The target was a bacterial Activator of Hsp90 ATPase homologue 1/2-like C-terminal domain-containing protein.

Target sequence: MNKLFVDKTIEINAPITVVWDTITKPEYTGQWAQEFSSGGPQFHIESDWTLGSPVLWKGKDGTTVVEGNVTASEPNKLLRFTVFDVRSEERPLVTEEDGITLRLSMVNGKTELHVLQGDFSVMSEGEKYRDASAEIWDKVLIKVKEMAEKED

Starting minibinder sequence: SPEDILREMLRFLEEAIARDDTPEAREIAEKVRELLDNLEIPGLGSAITETMREMNRYFEEHPELAPSEEDQLRVSFSPFFFDRFFRR

In silico complex, binder last:
């Protein structure tokens, strides 16, 4: 079975610490994460971002719609976490490749943010899901770049 | 699934129309019905996203007709992003 991933990279003219804050702090996650909702009610991502900690996507009224756990966390360098619909009765076994991986590195004096999400091949019509998610990530990454460069 | 999301969108719109029948709501509902009739088109995900933005804008302008915040949140997350799609 061929693996199917979103695999996107963006260069951000801001320090790594600023980009890390932009992707992890609630005041920022509430801005860029809205792209994963098609104009719906406000929500944010809540987590301590330490290994094993819950990752909760919550509306302003406290409703959690997506939950997961941090599976890797190296401050200013690497963040990996899972995302599950809270209505799911079962959770698949996750491999180290599953979920969302965000990696930061310095390239030519700029921060490179790399996004990996998958594996969509485990889903019926996984190419359609991967392609749709990739389109959303294009918008999210531009938003993160704009926010991080503004805060620099 | 894409079909499940479209049917939920249609349900929200039909409930709104039953309470206050407007041309705007009917137009959006018709777009949803067209997508339900054409689930195999290229770009279905983008079309669902665009139609959902129209629906959510309508409910922002008419909050008395909107589904519960929880229902709206759940339907508004892209059906193509979250790993409920990783289940076998």

Every structure and binding outcome described here was predicted by computation rather than measured.

The first round made F85Y and F86Y in the binder's C-terminal loop. F85 had no lasting contact with the target, and F86 only grazed target P92 and V122. Introduced together, the mutations had little predicted effect on binding, and the starting design remained the current lead. Y85 lay against target V83 and F84 and made a backbone hydrogen bond with S88, while Y86 met target D85. These added contacts brought no evident advantage.

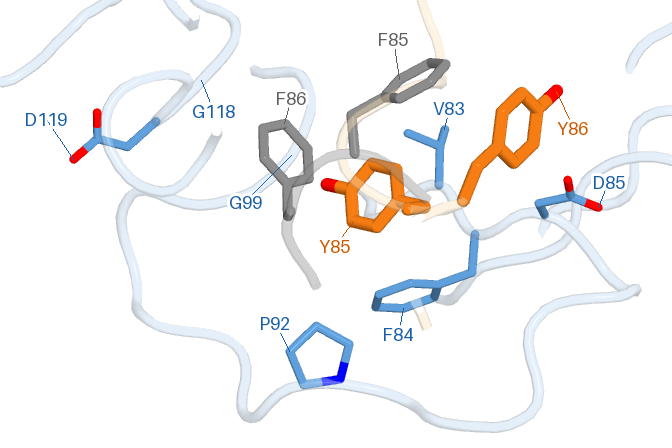
F85Y and F86Y near target V83, F84, D85 and P92, with old side chains in gray, new ones in orange and target residues in blue. Dashes in these pictures mark polar contacts in a single prediction; some don't hold up in repeat predictions, and the text doesn't count them.

Round 2 combined R74K, in the binder's fourth helix, with R88K at its terminus. R74 had rested against target V65 and the like-charged R87, whereas R88 had no regular partner. The computed verdict was roughly neutral for binding, and neither mutation was kept. The binder shifted, with K74 touching target T63 and making a backbone hydrogen bond with R87; K88 stayed free. Both mutations preserved positive charge, which may explain the tolerance.

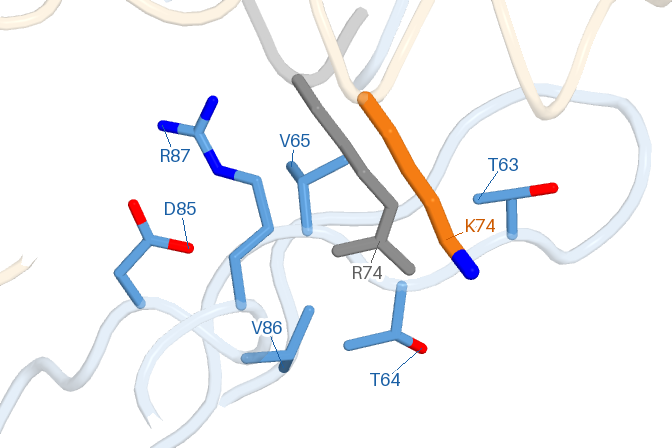
R74K beside target T63, V65, D85 and R87.

Round 3 paired L39R, in a loop, with P79L in the fourth helix. The old residues had only brushed target K128 and Y129, respectively. This variant came out ahead in predicted binding and became the current lead. In a shifted pose, R39 made a backbone hydrogen bond with target K128, and L79 packed against Y129 and A132 with a backbone hydrogen bond to S133. Replacing proline plausibly relaxed the helix and supplied more nonpolar surface, although neither mutation was tested alone.

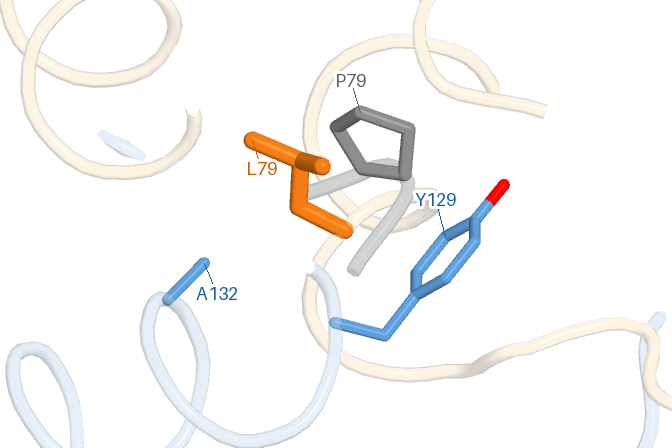
P79L beside target Y129 and A132.

Round 4 placed R74Y and S76F in the fourth helix. In the current lead, R74 touched target V65 and R87 and formed a salt bridge with D85, while S76 hydrogen-bonded to the backbone of target S37. The pair was predicted to be highly detrimental to binding and was dropped. Y74 hydrogen-bonded to the backbone of target V65 and R87, and F76 lay against S37 and F43, but the salt bridge and the serine's hydrogen bond were gone. Aromatic bulk apparently could not replace those polar interactions.

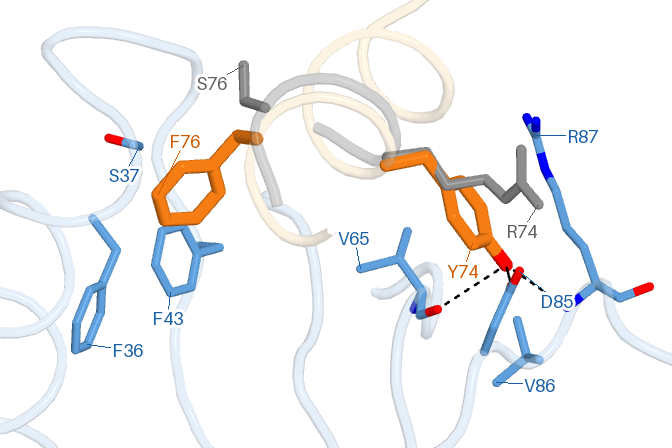
R74Y and S76F among target S37, F43, V65, D85 and R87.

Round 5 joined D71G, in the fourth helix, to F85Y. D71 had made glancing contact with target R87, and F85 now sat on P92 and V122. Judged against the current lead, the modelled effect on binding was about neutral, so the lead stood. G71 had no persistent contact, and Y85 retained target P92. Neither original side chain seemed to contribute much that was specific.

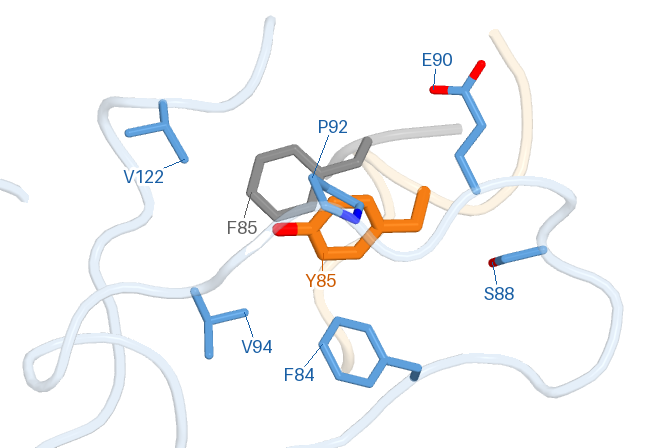
F85Y near target S88, E90, P92 and V122.

Round 6 introduced E69W and E70M into the fourth helix. E69 had touched target P41 and formed a salt bridge with K60, close to the like-charged D61; E70 had touched T63 and paired with R87. The variant was expected to bind about as tightly and was not retained. W69 spread over target P41, G59, K60, D61, T63 and V65, and M70 stayed on T63. Broader packing may simply have offset the lost salt bridges.

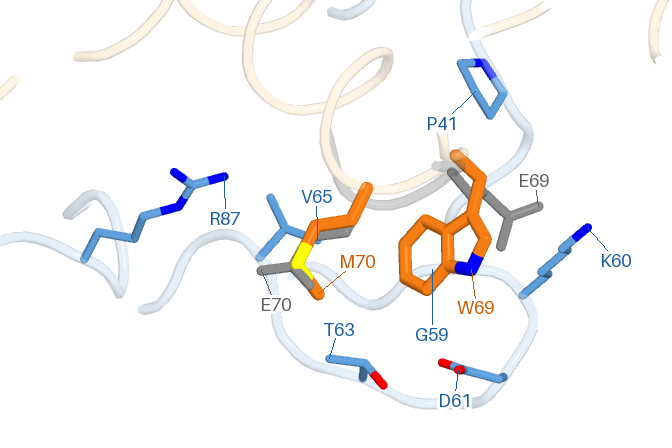
E69W and E70M with target P41, K60, D61, T63 and R87.

Round 7 tested F85W alone, enlarging the loop residue that lay on target P92 and V122. The mutation left predicted binding essentially unchanged, and the current lead was kept. W85 only skimmed target Q117 and G118. Losing the earlier contacts without penalty suggested that they were worth little.

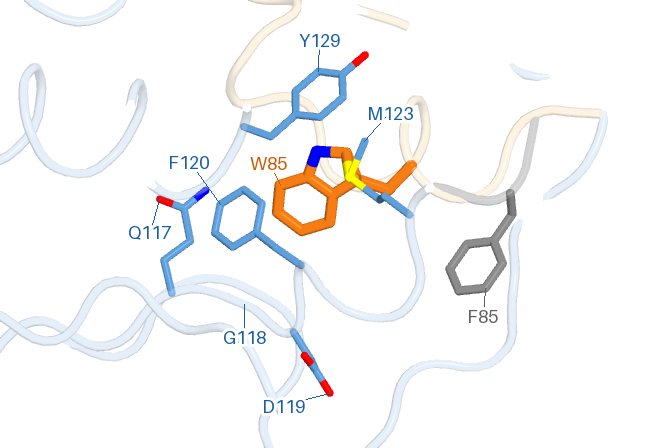
F85W near target Q117, G118 and M123, with the old binder laid onto the new pose.

Round 8 made L44R in the third helix and E69D in the fourth. L44 had leaned on target K128, and E69 on P41 and its salt-bridge partner K60. The verdict for predicted binding was about neutral, and the pair was set aside. R44 found no stable partner, while the shorter D69 kept only target P41. As in round 6, the salt bridge to K60 appeared dispensable, perhaps because nearby target D61 opposed it.

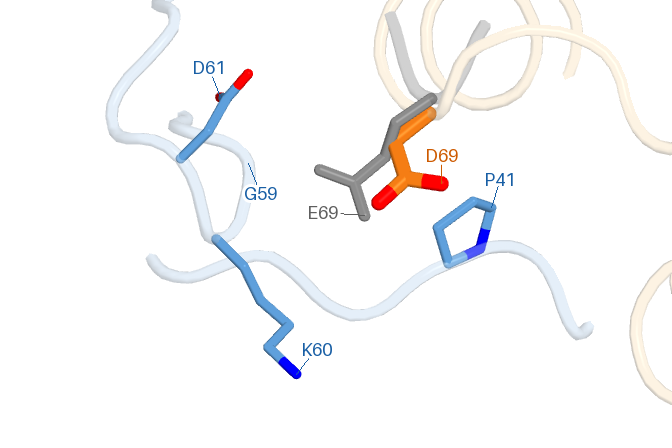
E69D beside target P41, G59, K60 and D61.

Round 9 added hydroxyl groups through F80Y, in the fourth helix, and F82Y, in the following loop. F80 had nestled among target F36, I100, Q117, S133, I136 and W137, and F82 against F120 and M123. The predictions placed this variant ahead of the current lead, which it replaced. Y80 packed against target F36, A132, S133 and I136 and hydrogen-bonded to S38, whereas Y82 hardly reached D85. A ring that could both pack and satisfy a polar neighbor was the likelier source of the gain, but F80Y was not isolated.

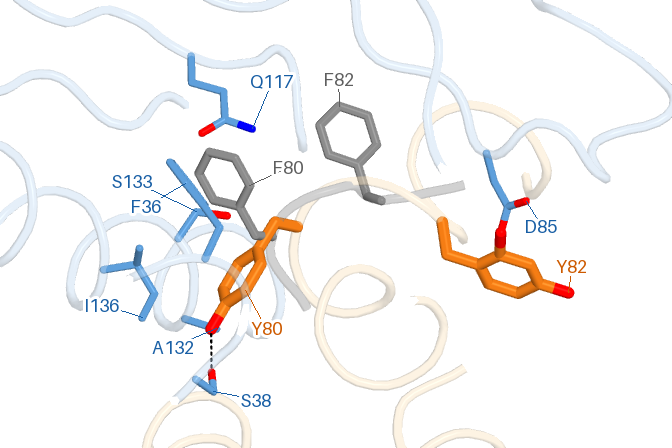
F80Y and F82Y with target F36, S38, D85, A132 and I136.

Round 10 examined F85Y by itself, in a lead where F85 contacted only target P92. Applied to this binder, it was predicted to be about neutral for binding and was not carried forward. Y85 lightly touched target S88 and E90, and its hydroxyl apparently found nothing useful to do.

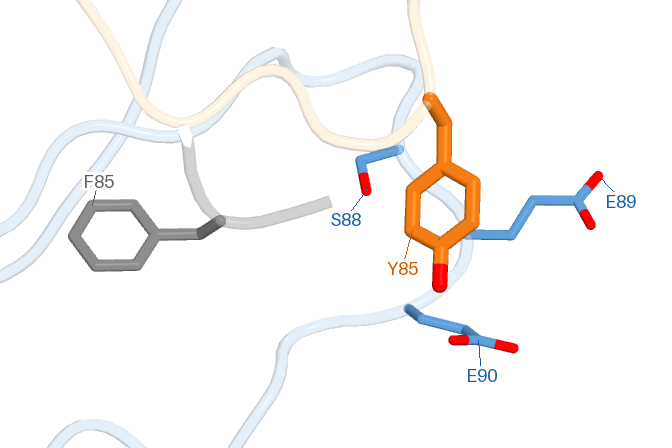
F85Y near target S88, E89 and E90, with the old binder superimposed on the new pose.

Round 11 made S78Y and Y80I in the fourth helix. S78 had grazed target Y129, while Y80 held its place against F36, A132, S133 and I136 and its hydrogen bond to S38. The effect was a reduction in computed binding, and the current lead stood. Y78 still only grazed target Y129; I80 kept F36, S133 and I136 but lost A132 and the hydrogen bond. The smaller, branched side chain probably suited this site less well, though a cost from S78Y could not be excluded.

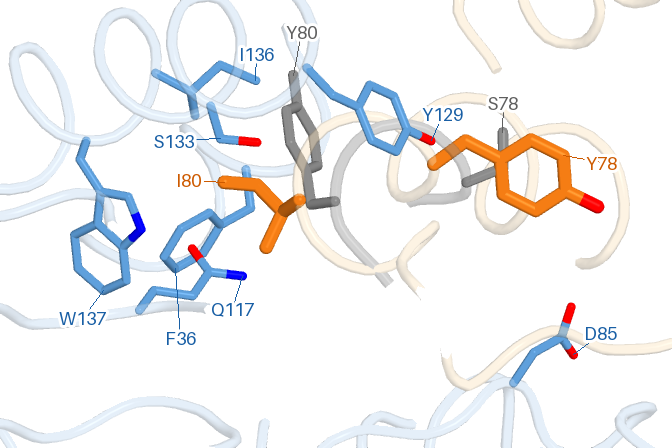
Y80I and S78Y among target F36, Y129, S133 and I136.

Round 12 tested T49I in the third helix, where threonine had been in marginal contact with target S38, A132, E135 and I136. With this mutation, the binder was expected to bind about as tightly, and threonine was retained. I49 packed against target A132, E135 and I136, so filling this space more fully seemed to offer no net benefit.

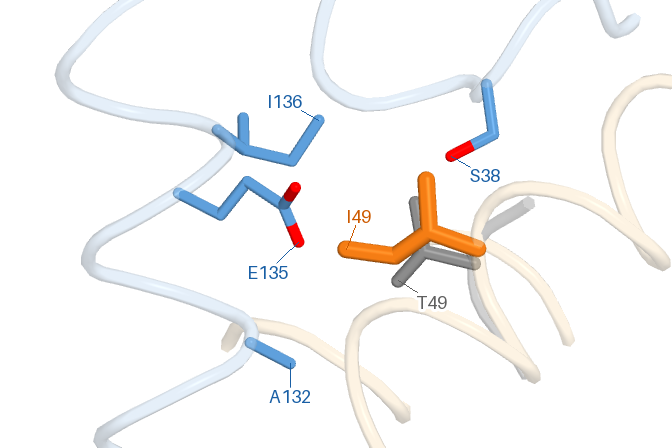
T49I beside target S38, A132, E135 and I136.

Round 13 combined R53H in the third helix with L73P in the fourth. R53 had rested on target S38 near the like-charged K139, and L73 had covered P41, F43 and V65. Together the mutations severely impaired predicted binding and were discarded. The variant could not be placed reliably on the target, leaving its contacts unknown. Proline probably disrupted the helix while removing a hydrophobic anchor, although R53H may have contributed.

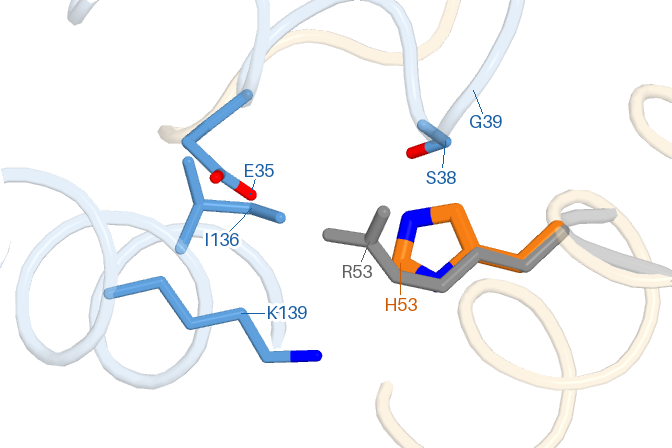
R53H near target S38 and K139, with the variant laid onto the earlier design's pose.

Round 14 paired P2T, in the first helix, with F85H. P2 had lain against target E125, K128 and Y129, and F85 against P92. The modelled verdict was roughly neutral for binding, leaving the current lead in place. T2 kept the same neighbors and added hydrogen bonds with target E125 and Y129, while H85 scarcely touched S88. The new bonds may have done little more than replace bonds to water.

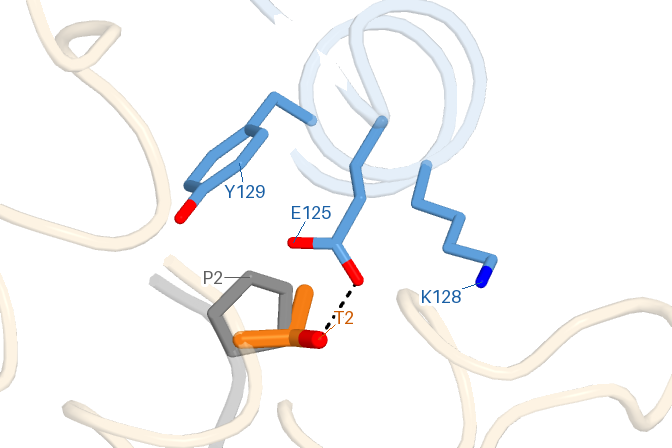
P2T beside target E125, K128 and Y129.

Round 15 made T49S and restored the loop phenylalanine through Y82F. T49 had loosely bordered target S38, A132, E135 and I136, and Y82 had brushed D85. The variant ranked ahead in predicted binding and became the current lead. S49 made only slight contact with target S38, and F82 with M123. These contacts did not explain the gain, which could not be assigned to either mutation.

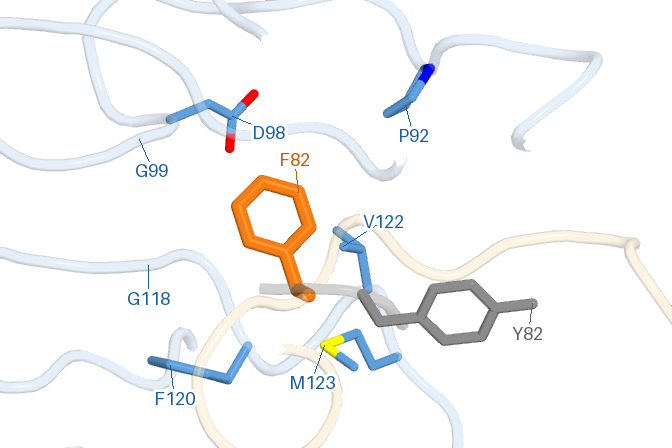
Y82F near target F120, V122 and M123, with the old binder overlaid on the new pose.

Round 16 removed that loop side chain with F82G; the ring had only just reached target M123. The mutation was predicted to benefit binding and was kept. G82 itself merely grazed target M123 and Y129, but binder R84 gained contact with M123 and a hydrogen bond to the L93 backbone. The backbone of binder F85 also hydrogen-bonded to that of target D85. Glycine's small size and flexibility probably let the neighboring residues settle onto the target.

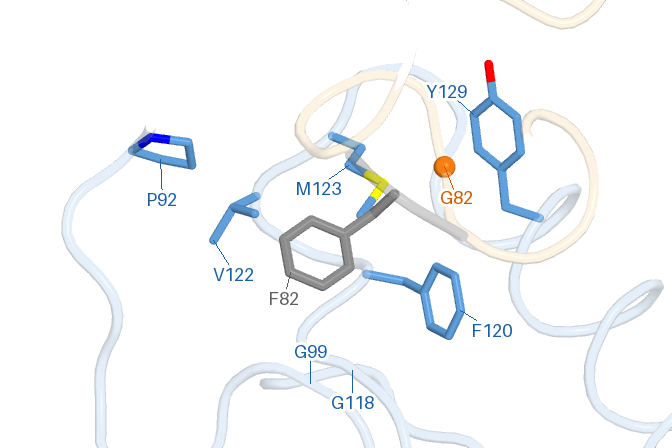
F82G near target V122, M123 and Y129.

The best design of the series carried L39R, T49S, P79L, F80Y and F82G. It ranked far above the start in predicted binding, and its interface was modelled with confidence.

Final sequence: SPEDILREMLRFLEEAIARDDTPEAREIAEKVRELLDNREIPGLGSAISETMREMNRYFEEHPELAPSEEDQLRVSFSLYFGDRFFRR

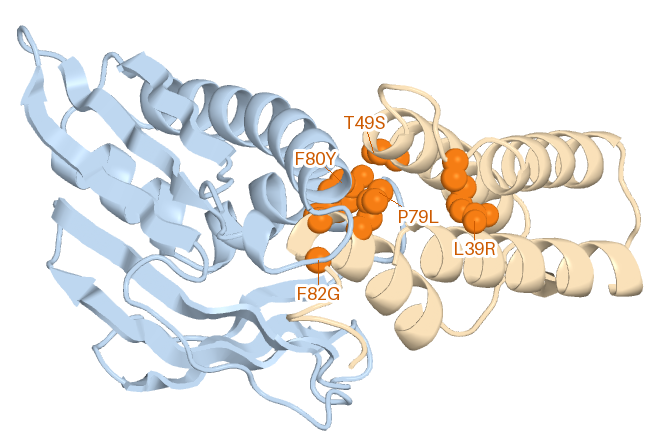
The final complex, with the target in pale blue, the binder in pale orange and side chains that differ from the start as orange spheres.

Against this target, the predictions favored a binder with an intact fourth helix presenting hydrophobic side chains. L73 covered target P41, F43 and V65, and the aromatic F77 and F81, which were never varied, packed against target F36 and W57. The better designs had leucine rather than proline at 79, beside target A132, and tyrosine at 80, packing against target F36 and I136 while hydrogen-bonding to S38. Polar residues bordered this core: binder R74 paired with target D85, S76 and N56 hydrogen-bonded to the target backbone around S37, and S46 to target E135. In the following loop, glycine was preferred to phenylalanine at 82.

The predictions gave little reward for extra bulk at binder positions 49 and 69 or for exchanging rings at 85. The changes to avoid, each seen only as a pair, were proline at 73 with histidine at 53, aromatic residues at 74 and 76, and, less severely, isoleucine at 80 with tyrosine at 78.